# A Nanobody on a Bacillota Nudix Hydrolase Domain, Mutant by Mutant

Our target is a Nudix hydrolase domain-containing protein from Bacillota, and the chain shown may be one domain of it. Nudix enzymes typically cleave nucleoside diphosphates linked to another group.

Target sequence: MEKRQRVQAIVIQDNKVLFGAGMVNEKEYRHFFIGGGVEKGETPEEAIVREVKEETGCKGTIIFKFTNEYKENHHTFLVDIGNQVVSLGYDPEPEELDKEQHLRALQKLQFIPLSEPNSFSLIDIEYFKILLKELNNRNYFPEWFEELKKMLYTVS

The binder is a nanobody, a single antibody domain that reaches its target mainly through three loops, CDR1, CDR2 and CDR3. We number each chain sequentially, not by an antibody scheme.

Starting binder sequence: QVQLQESGGGSVQPGGSLTLSCAASGYSIEDDIMGWFRQAPGKENEGVAAISPSGSRTTYADSVKGRFTISRDNAKDTVYLRMNSLKPEDTAIYYCASRDGFRARPSRWAYWGQGTQVTVSS

The site mixes charge and grease. On the target, Arg4 and Arg6 supply positive charge, a helix presents Glu51, Glu54 and Glu55, and Val24, Phe32, Leu103 and Leu106 offer oily surface. In the starting model, CDR1 sits by Arg4, CDR2 by Leu103, and CDR3 reaches the acidic helix. Everything here, structures and outcomes alike, is computed by a model, not measured. Each mutant is built on the current lead, which at first is the starting design.

1. We begin with p.Gly26His/p.Pro106Thr, in CDR1 and CDR3. Given this pair, the model would expect binding that is greatly diminished, so the starting design stays the current lead. Before the change, binder Gly26 only grazes target Met1, Glu2 and Lys3, while binder Pro106 rests against target Arg104. Afterwards the model finds no placement it trusts. Histidine adds bulk and threonine gives up proline's rigid ring; either might matter, and the pair cannot tell us which.

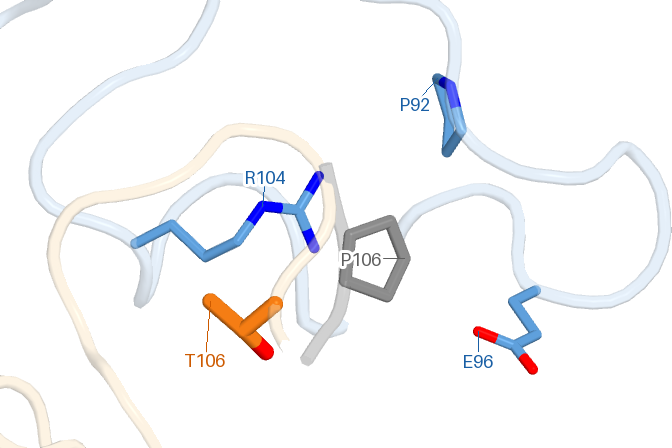
Close-up of p.Pro106Thr, laid onto the earlier design's pose, with the old side chain gray, the new one orange, and target residues Pro92, Glu96 and Arg104 blue. Throughout, dashed lines are the polar contacts of just the one model drawn; only those that persist from model to model count as bonds in the text.

2. Next is p.Ile33Leu, in CDR1. This mutation likely makes the binder far looser than the current lead, which is kept. Binder Ile33 lies against target Leu103 and Arg104, and with leucine the model loses its confident placement. Both side chains are oily and equal in size, so the difference may lie in where they branch.

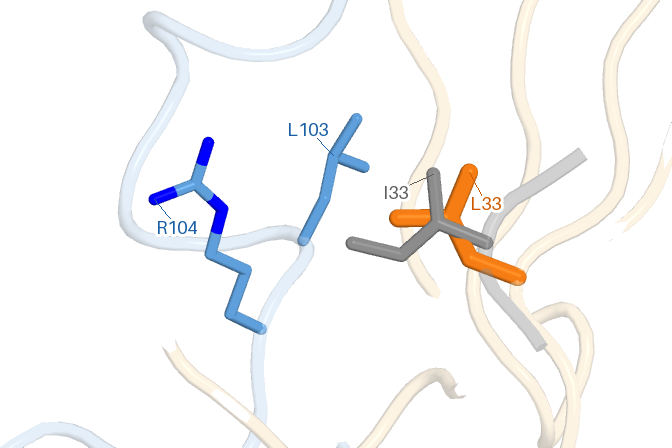
Close-up of p.Ile33Leu with target residues Leu103 and Arg104.

3. Binding to the target is what we examine for the p.Gly101Trp mutant, in CDR3, and the predicted result is a large loss relative to the current lead, which stands. Binder Gly101 shares a backbone-to-backbone hydrogen bond with target Ala105, and no reliable pose survives the change. Tryptophan puts the bulkiest natural side chain where there was none, so crowding is a reasonable inference.

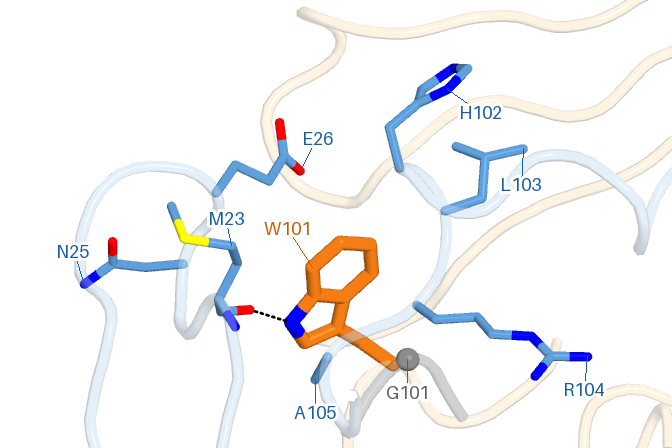
Close-up of p.Gly101Trp with target residues Met23, Asn25, Glu26, His102, Leu103, Arg104 and Ala105.

4. Given p.Asp32Tyr, in CDR1, the model would expect binding that is severely diminished, and the current lead is unchanged. Binder Asp32 forms a salt bridge with target Arg4. Tyrosine is neutral and cannot replace that charge pairing, which probably contributes to the model's failure to place this mutant with confidence.

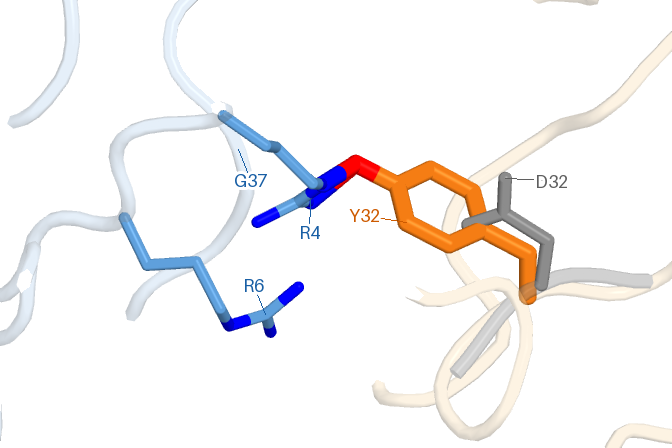
Close-up of p.Asp32Tyr with target residues Arg4, Arg6 and Gly37.

5. Now a neighboring pair in CDR3, p.Arg103Phe/p.Ala104Lys. Together they likely make the binder much looser than the current lead, which we keep. Binder Arg103 forms salt bridges with target Glu51, Glu54 and Glu55, despite sitting near the like-charged Arg50. Binder Ala104 lies against target Leu106 and Lys108. No dependable interface remains in the mutant. Phenylalanine drops a positive charge facing acids, and lysine adds one near a lysine; both could hurt, but their shares are unknown.

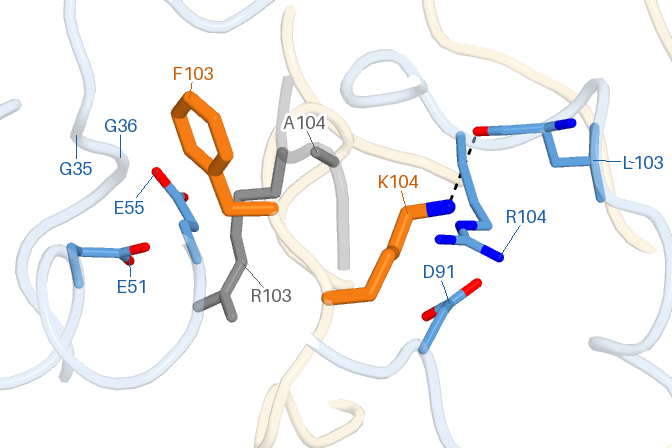
Close-up of p.Arg103Phe and p.Ala104Lys with target residues Gly35, Gly36, Glu51, Glu55, Asp91, Leu103 and Arg104.

6. Binding is again the question for the p.Ala104Gly mutant, and the predicted result is a large loss against the current lead, which remains. The backbone of binder Ala104 hydrogen-bonds to target Glu55 and Arg104, while its methyl group touches Leu106 and Lys108. Glycine removes that methyl and loosens the chain, a plausible reason why the model can no longer settle on a pose.

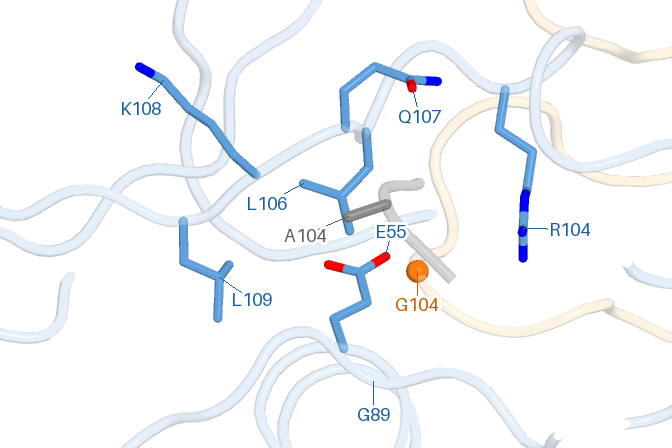
Close-up of p.Ala104Gly with target residues Glu55, Gly89, Arg104, Leu106, Gln107, Lys108 and Leu109.

7. At the same position we try p.Ala104Val. Given this mutation, the model would expect binding that is improved, and this mutant becomes the current lead. Binder Val104 keeps the modelled backbone hydrogen bonds to target Glu55 and Arg104, still touches Leu106 and Lys108, and now reaches Gln107. The likely reason is a little more oily surface in a spot with room for it.

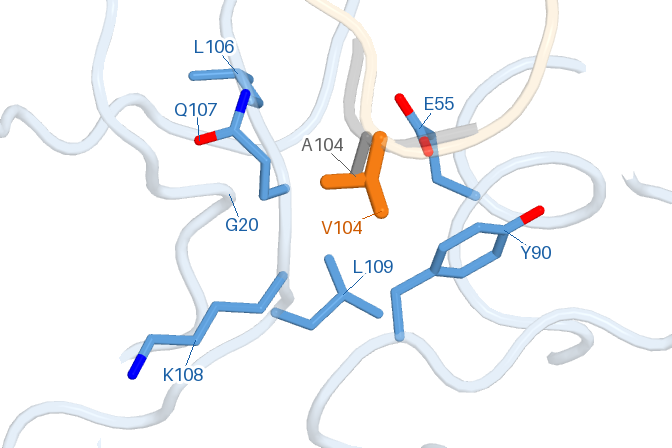
Close-up of p.Ala104Val with target residues Gly20, Glu55, Tyr90, Leu106, Gln107, Lys108 and Leu109.

8. Back in CDR1, we have p.Ile33Met. It likely makes the binder far looser than the current lead, so the Val104 design holds. Binder Ile33 again starts against target Leu103 and Arg104, and the methionine version has no trusted placement. Methionine is oily too, but, like leucine, it lacks isoleucine's branch next to the backbone. Side-chain shape may therefore matter here as well as greasiness.

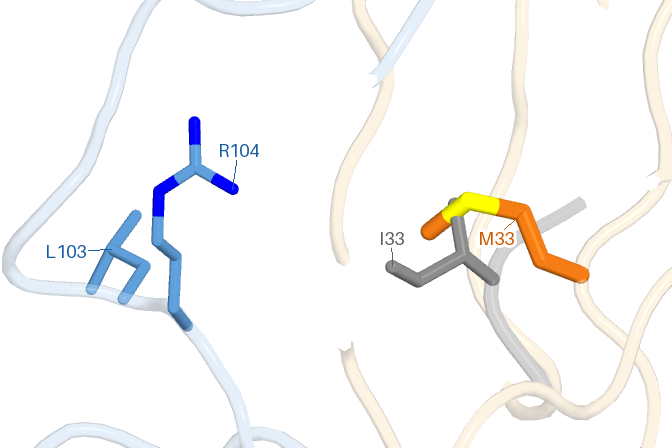
Close-up of p.Ile33Met with target residues Leu103 and Arg104.

9. For the p.Arg105Tyr mutant, in CDR3, we examine binding to the target, and the prediction is a large loss relative to the current lead, which stays. Binder Arg105 hydrogen-bonds to target Glu55 through its backbone and lays its side chain against the same residue. Tyrosine takes away a positive charge beside an acid, which may be why no convincing pose emerges.

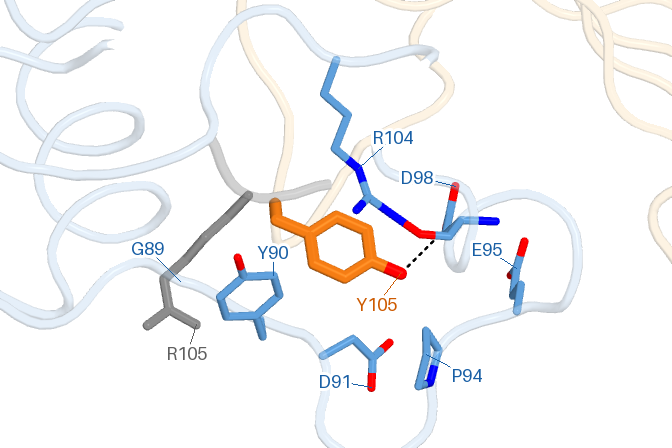
Close-up of p.Arg105Tyr with target residues Gly89, Tyr90, Asp91, Pro94, Glu95, Asp98 and Arg104.

10. Given p.Arg103Pro, also in CDR3, the model would expect binding that is drastically diminished, and the current lead carries on. This time position 103 changes alone. Binder Arg103 holds modelled salt bridges to target Glu51, Glu54 and Glu55; proline has no charge to offer them and also stiffens the backbone. Either effect could explain the lost pose.

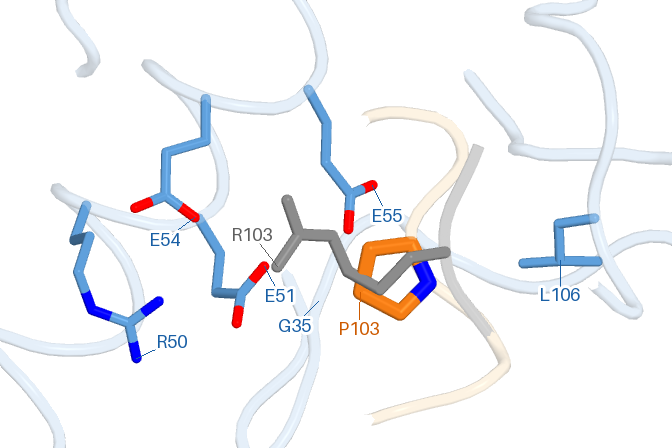
Close-up of p.Arg103Pro with target residues Gly35, Arg50, Glu51, Glu54, Glu55 and Leu106.

11. One residue earlier in CDR3 comes p.Phe102Arg. It likely makes the binder tighter than the current lead, and it is carried forward beside Val104. Binder Phe102 touches target Val24, Phe32, Ala105 and Leu106; binder Arg102 keeps only Phe32 and Leu106, and sits near the like-charged Arg6. On paper that looks like a poorer set of contacts, so they do not explain the predicted gain.

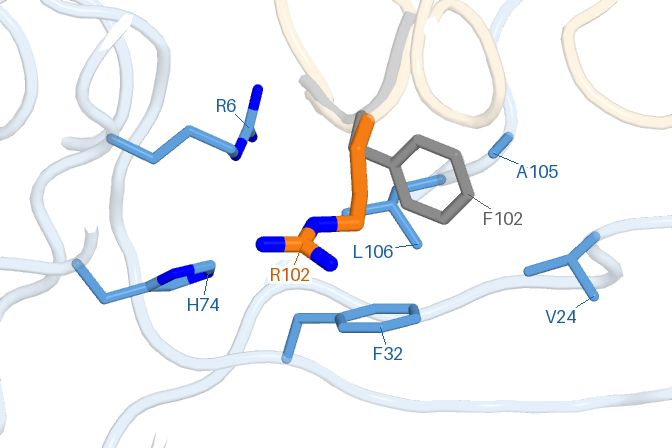
Close-up of p.Phe102Arg with target residues Arg6, Val24, Phe32, His74, Ala105 and Leu106.

12. In CDR2 we take p.Ala50Ser/p.Ser52Asn. Binding to the target is examined once more, and the predicted result is a loss relative to the current lead, which is retained. Directly, little changes: binder position 50 still only brushes target Leu103, and position 52 still rests on it. But nearby, the side chain of binder Arg57 loses hydrogen bonds to the backbone of target Met23 and Arg104. That indirect loss may be the cost, though we cannot assign it to either mutation.

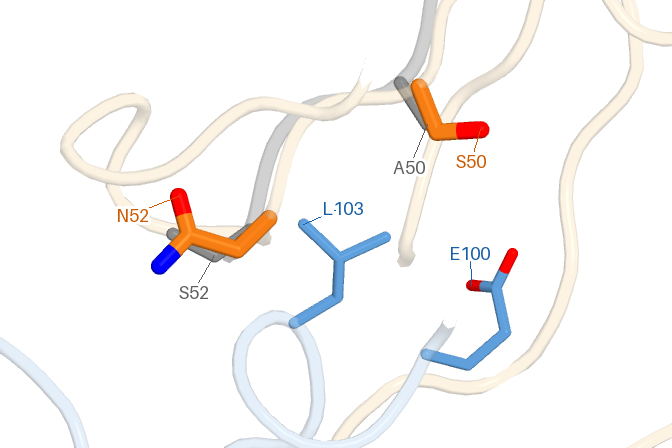
Close-up of p.Ala50Ser and p.Ser52Asn with target residues Glu100 and Leu103.

13. Given p.Arg102Glu/p.Arg103Ile, in CDR3, the model would expect binding that is profoundly diminished, and the current lead is untouched. Binder Arg102 sits near target Arg6 and against Phe32 and Leu106, while binder Arg103 pairs with the three glutamates. The mutant has no credible pose. Isoleucine cannot supply the charge those acids face, a likely handicap, but the effect of Glu102 is not isolated.

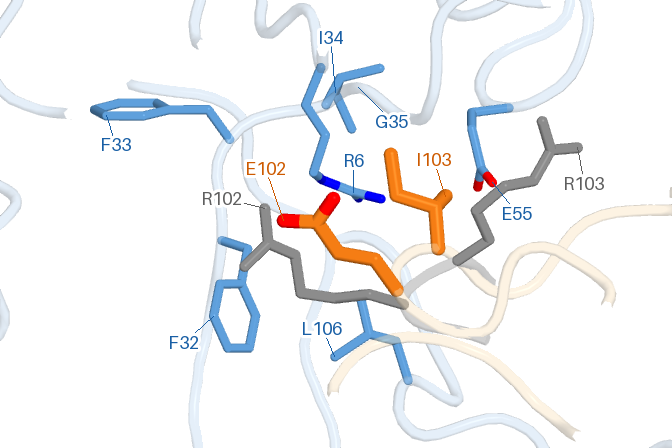
Close-up of p.Arg102Glu and p.Arg103Ile, laid onto the earlier design's pose, with target residues Arg6, Phe32, Phe33, Ile34, Gly35, Glu55 and Leu106.

14. Then p.Tyr27Leu/p.Ser54Tyr, spanning CDR1 and CDR2. The pair likely makes the binder tighter than the current lead, and both mutations are carried forward. Binder Leu27 still touches target Arg4, as Tyr27 did. Binder Ser54 had a side-chain hydrogen bond to the backbone of Val24; Tyr54 instead covers Val24 and Ala105, and its backbone hydrogen-bonds to Asn25. Binder Ser28 gains a backbone hydrogen bond to Arg4. In exchange, Ile33 leaves Arg104, Arg57 loses a bond to the backbone of His102, and Gly101 loses its bond with Ala105. Tyrosine's larger aromatic surface may help, but the pair shares the credit.

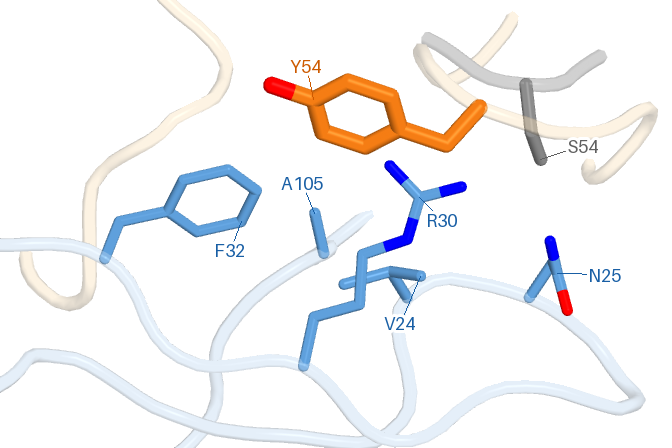
Close-up of p.Ser54Tyr with target residues Val24, Asn25, Arg30, Phe32 and Ala105.

15. The p.Tyr54Ser/p.Arg108Ser mutant, in CDR2 and CDR3, is examined for binding, and the predicted result is a loss relative to the current lead, which stays in place. Binder Ser54 merely skims target Val24 and Asn25, and Ser108 gives up Arg108's salt bridge with Glu39. The three contacts lost in the previous mutant return, yet they do not compensate. Less surface and one less charge pair are the probable costs, in unknown proportion.

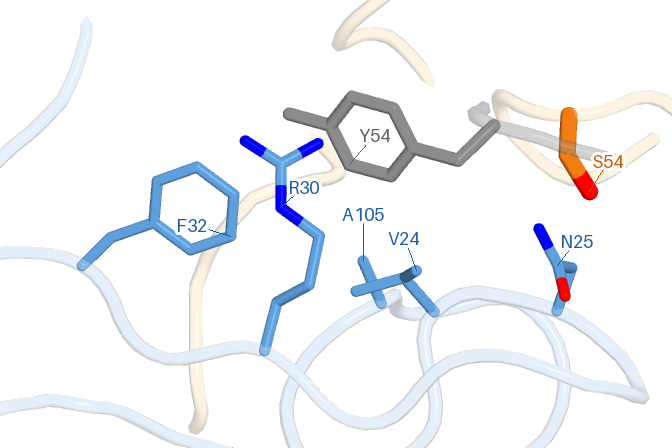
Close-up of p.Tyr54Ser with target residues Val24, Asn25, Arg30, Phe32 and Ala105.

16. Given p.Thr59Val, in CDR2, the model would expect binding that is essentially unaltered, and the current lead is kept. Binder Thr59 touches target Leu103; Val59 does too, and adds Lys99. The two side chains are nearly the same size, and threonine's hydroxyl makes no modelled hydrogen bond to the target, so little seems to be lost or won.

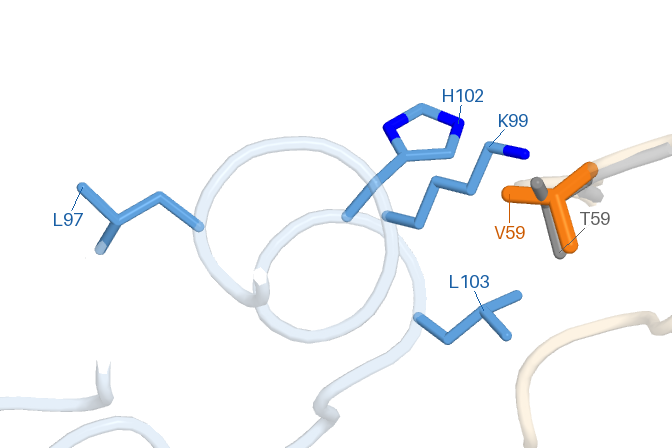
Close-up of p.Thr59Val with target residues Leu97, Lys99, His102 and Leu103.

The overall best is therefore the lead from mutant 14, carrying p.Tyr27Leu, p.Ser54Tyr, p.Phe102Arg and p.Ala104Val. It is predicted to bind far better than the starting design.

Final binder sequence: QVQLQESGGGSVQPGGSLTLSCAASGLSIEDDIMGWFRQAPGKENEGVAAISPYGSRTTYADSVKGRFTISRDNAKDTVYLRMNSLKPEDTAIYYCASRDGRRVRPSRWAYWGQGTQVTVSS

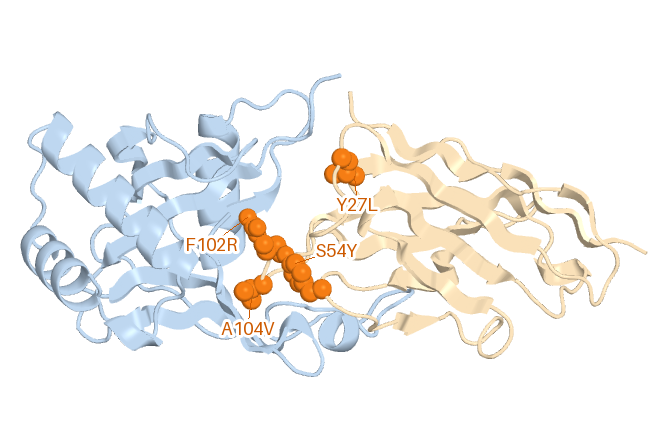
The whole final complex, with the target pale blue, the binder pale orange, and the side chains that differ from the start shown as orange spheres.

So what does this target want from a binder? The predictions favor matching its charges first. Arginine at binder position 103 faces Glu51, Glu54 and Glu55, and every mutant without it falls far behind, although only proline was tried alone. Arg105, beside Glu55, and Asp32, opposite Arg4, also look worth keeping. Asp100 pairs with Arg6 in the model but was never tested.

Shape comes next. Position 33 favors isoleucine over leucine or methionine, position 104 favors valine over alanine and alanine over glycine, and position 101 should not take a tryptophan. Arginine is preferred to phenylalanine at 102, for reasons the contacts leave open.

Some advice is softer. Tyr54 looks useful over Val24 and Ala105, and Arg108 opposite Glu39, but both were tested only in pairs. Position 59 accepts threonine or valine equally. What to avoid, the predictions suggest, is removing charge that faces the acidic helix, forcing bulk in at Gly101, or disturbing the CDR2 residues around Arg57.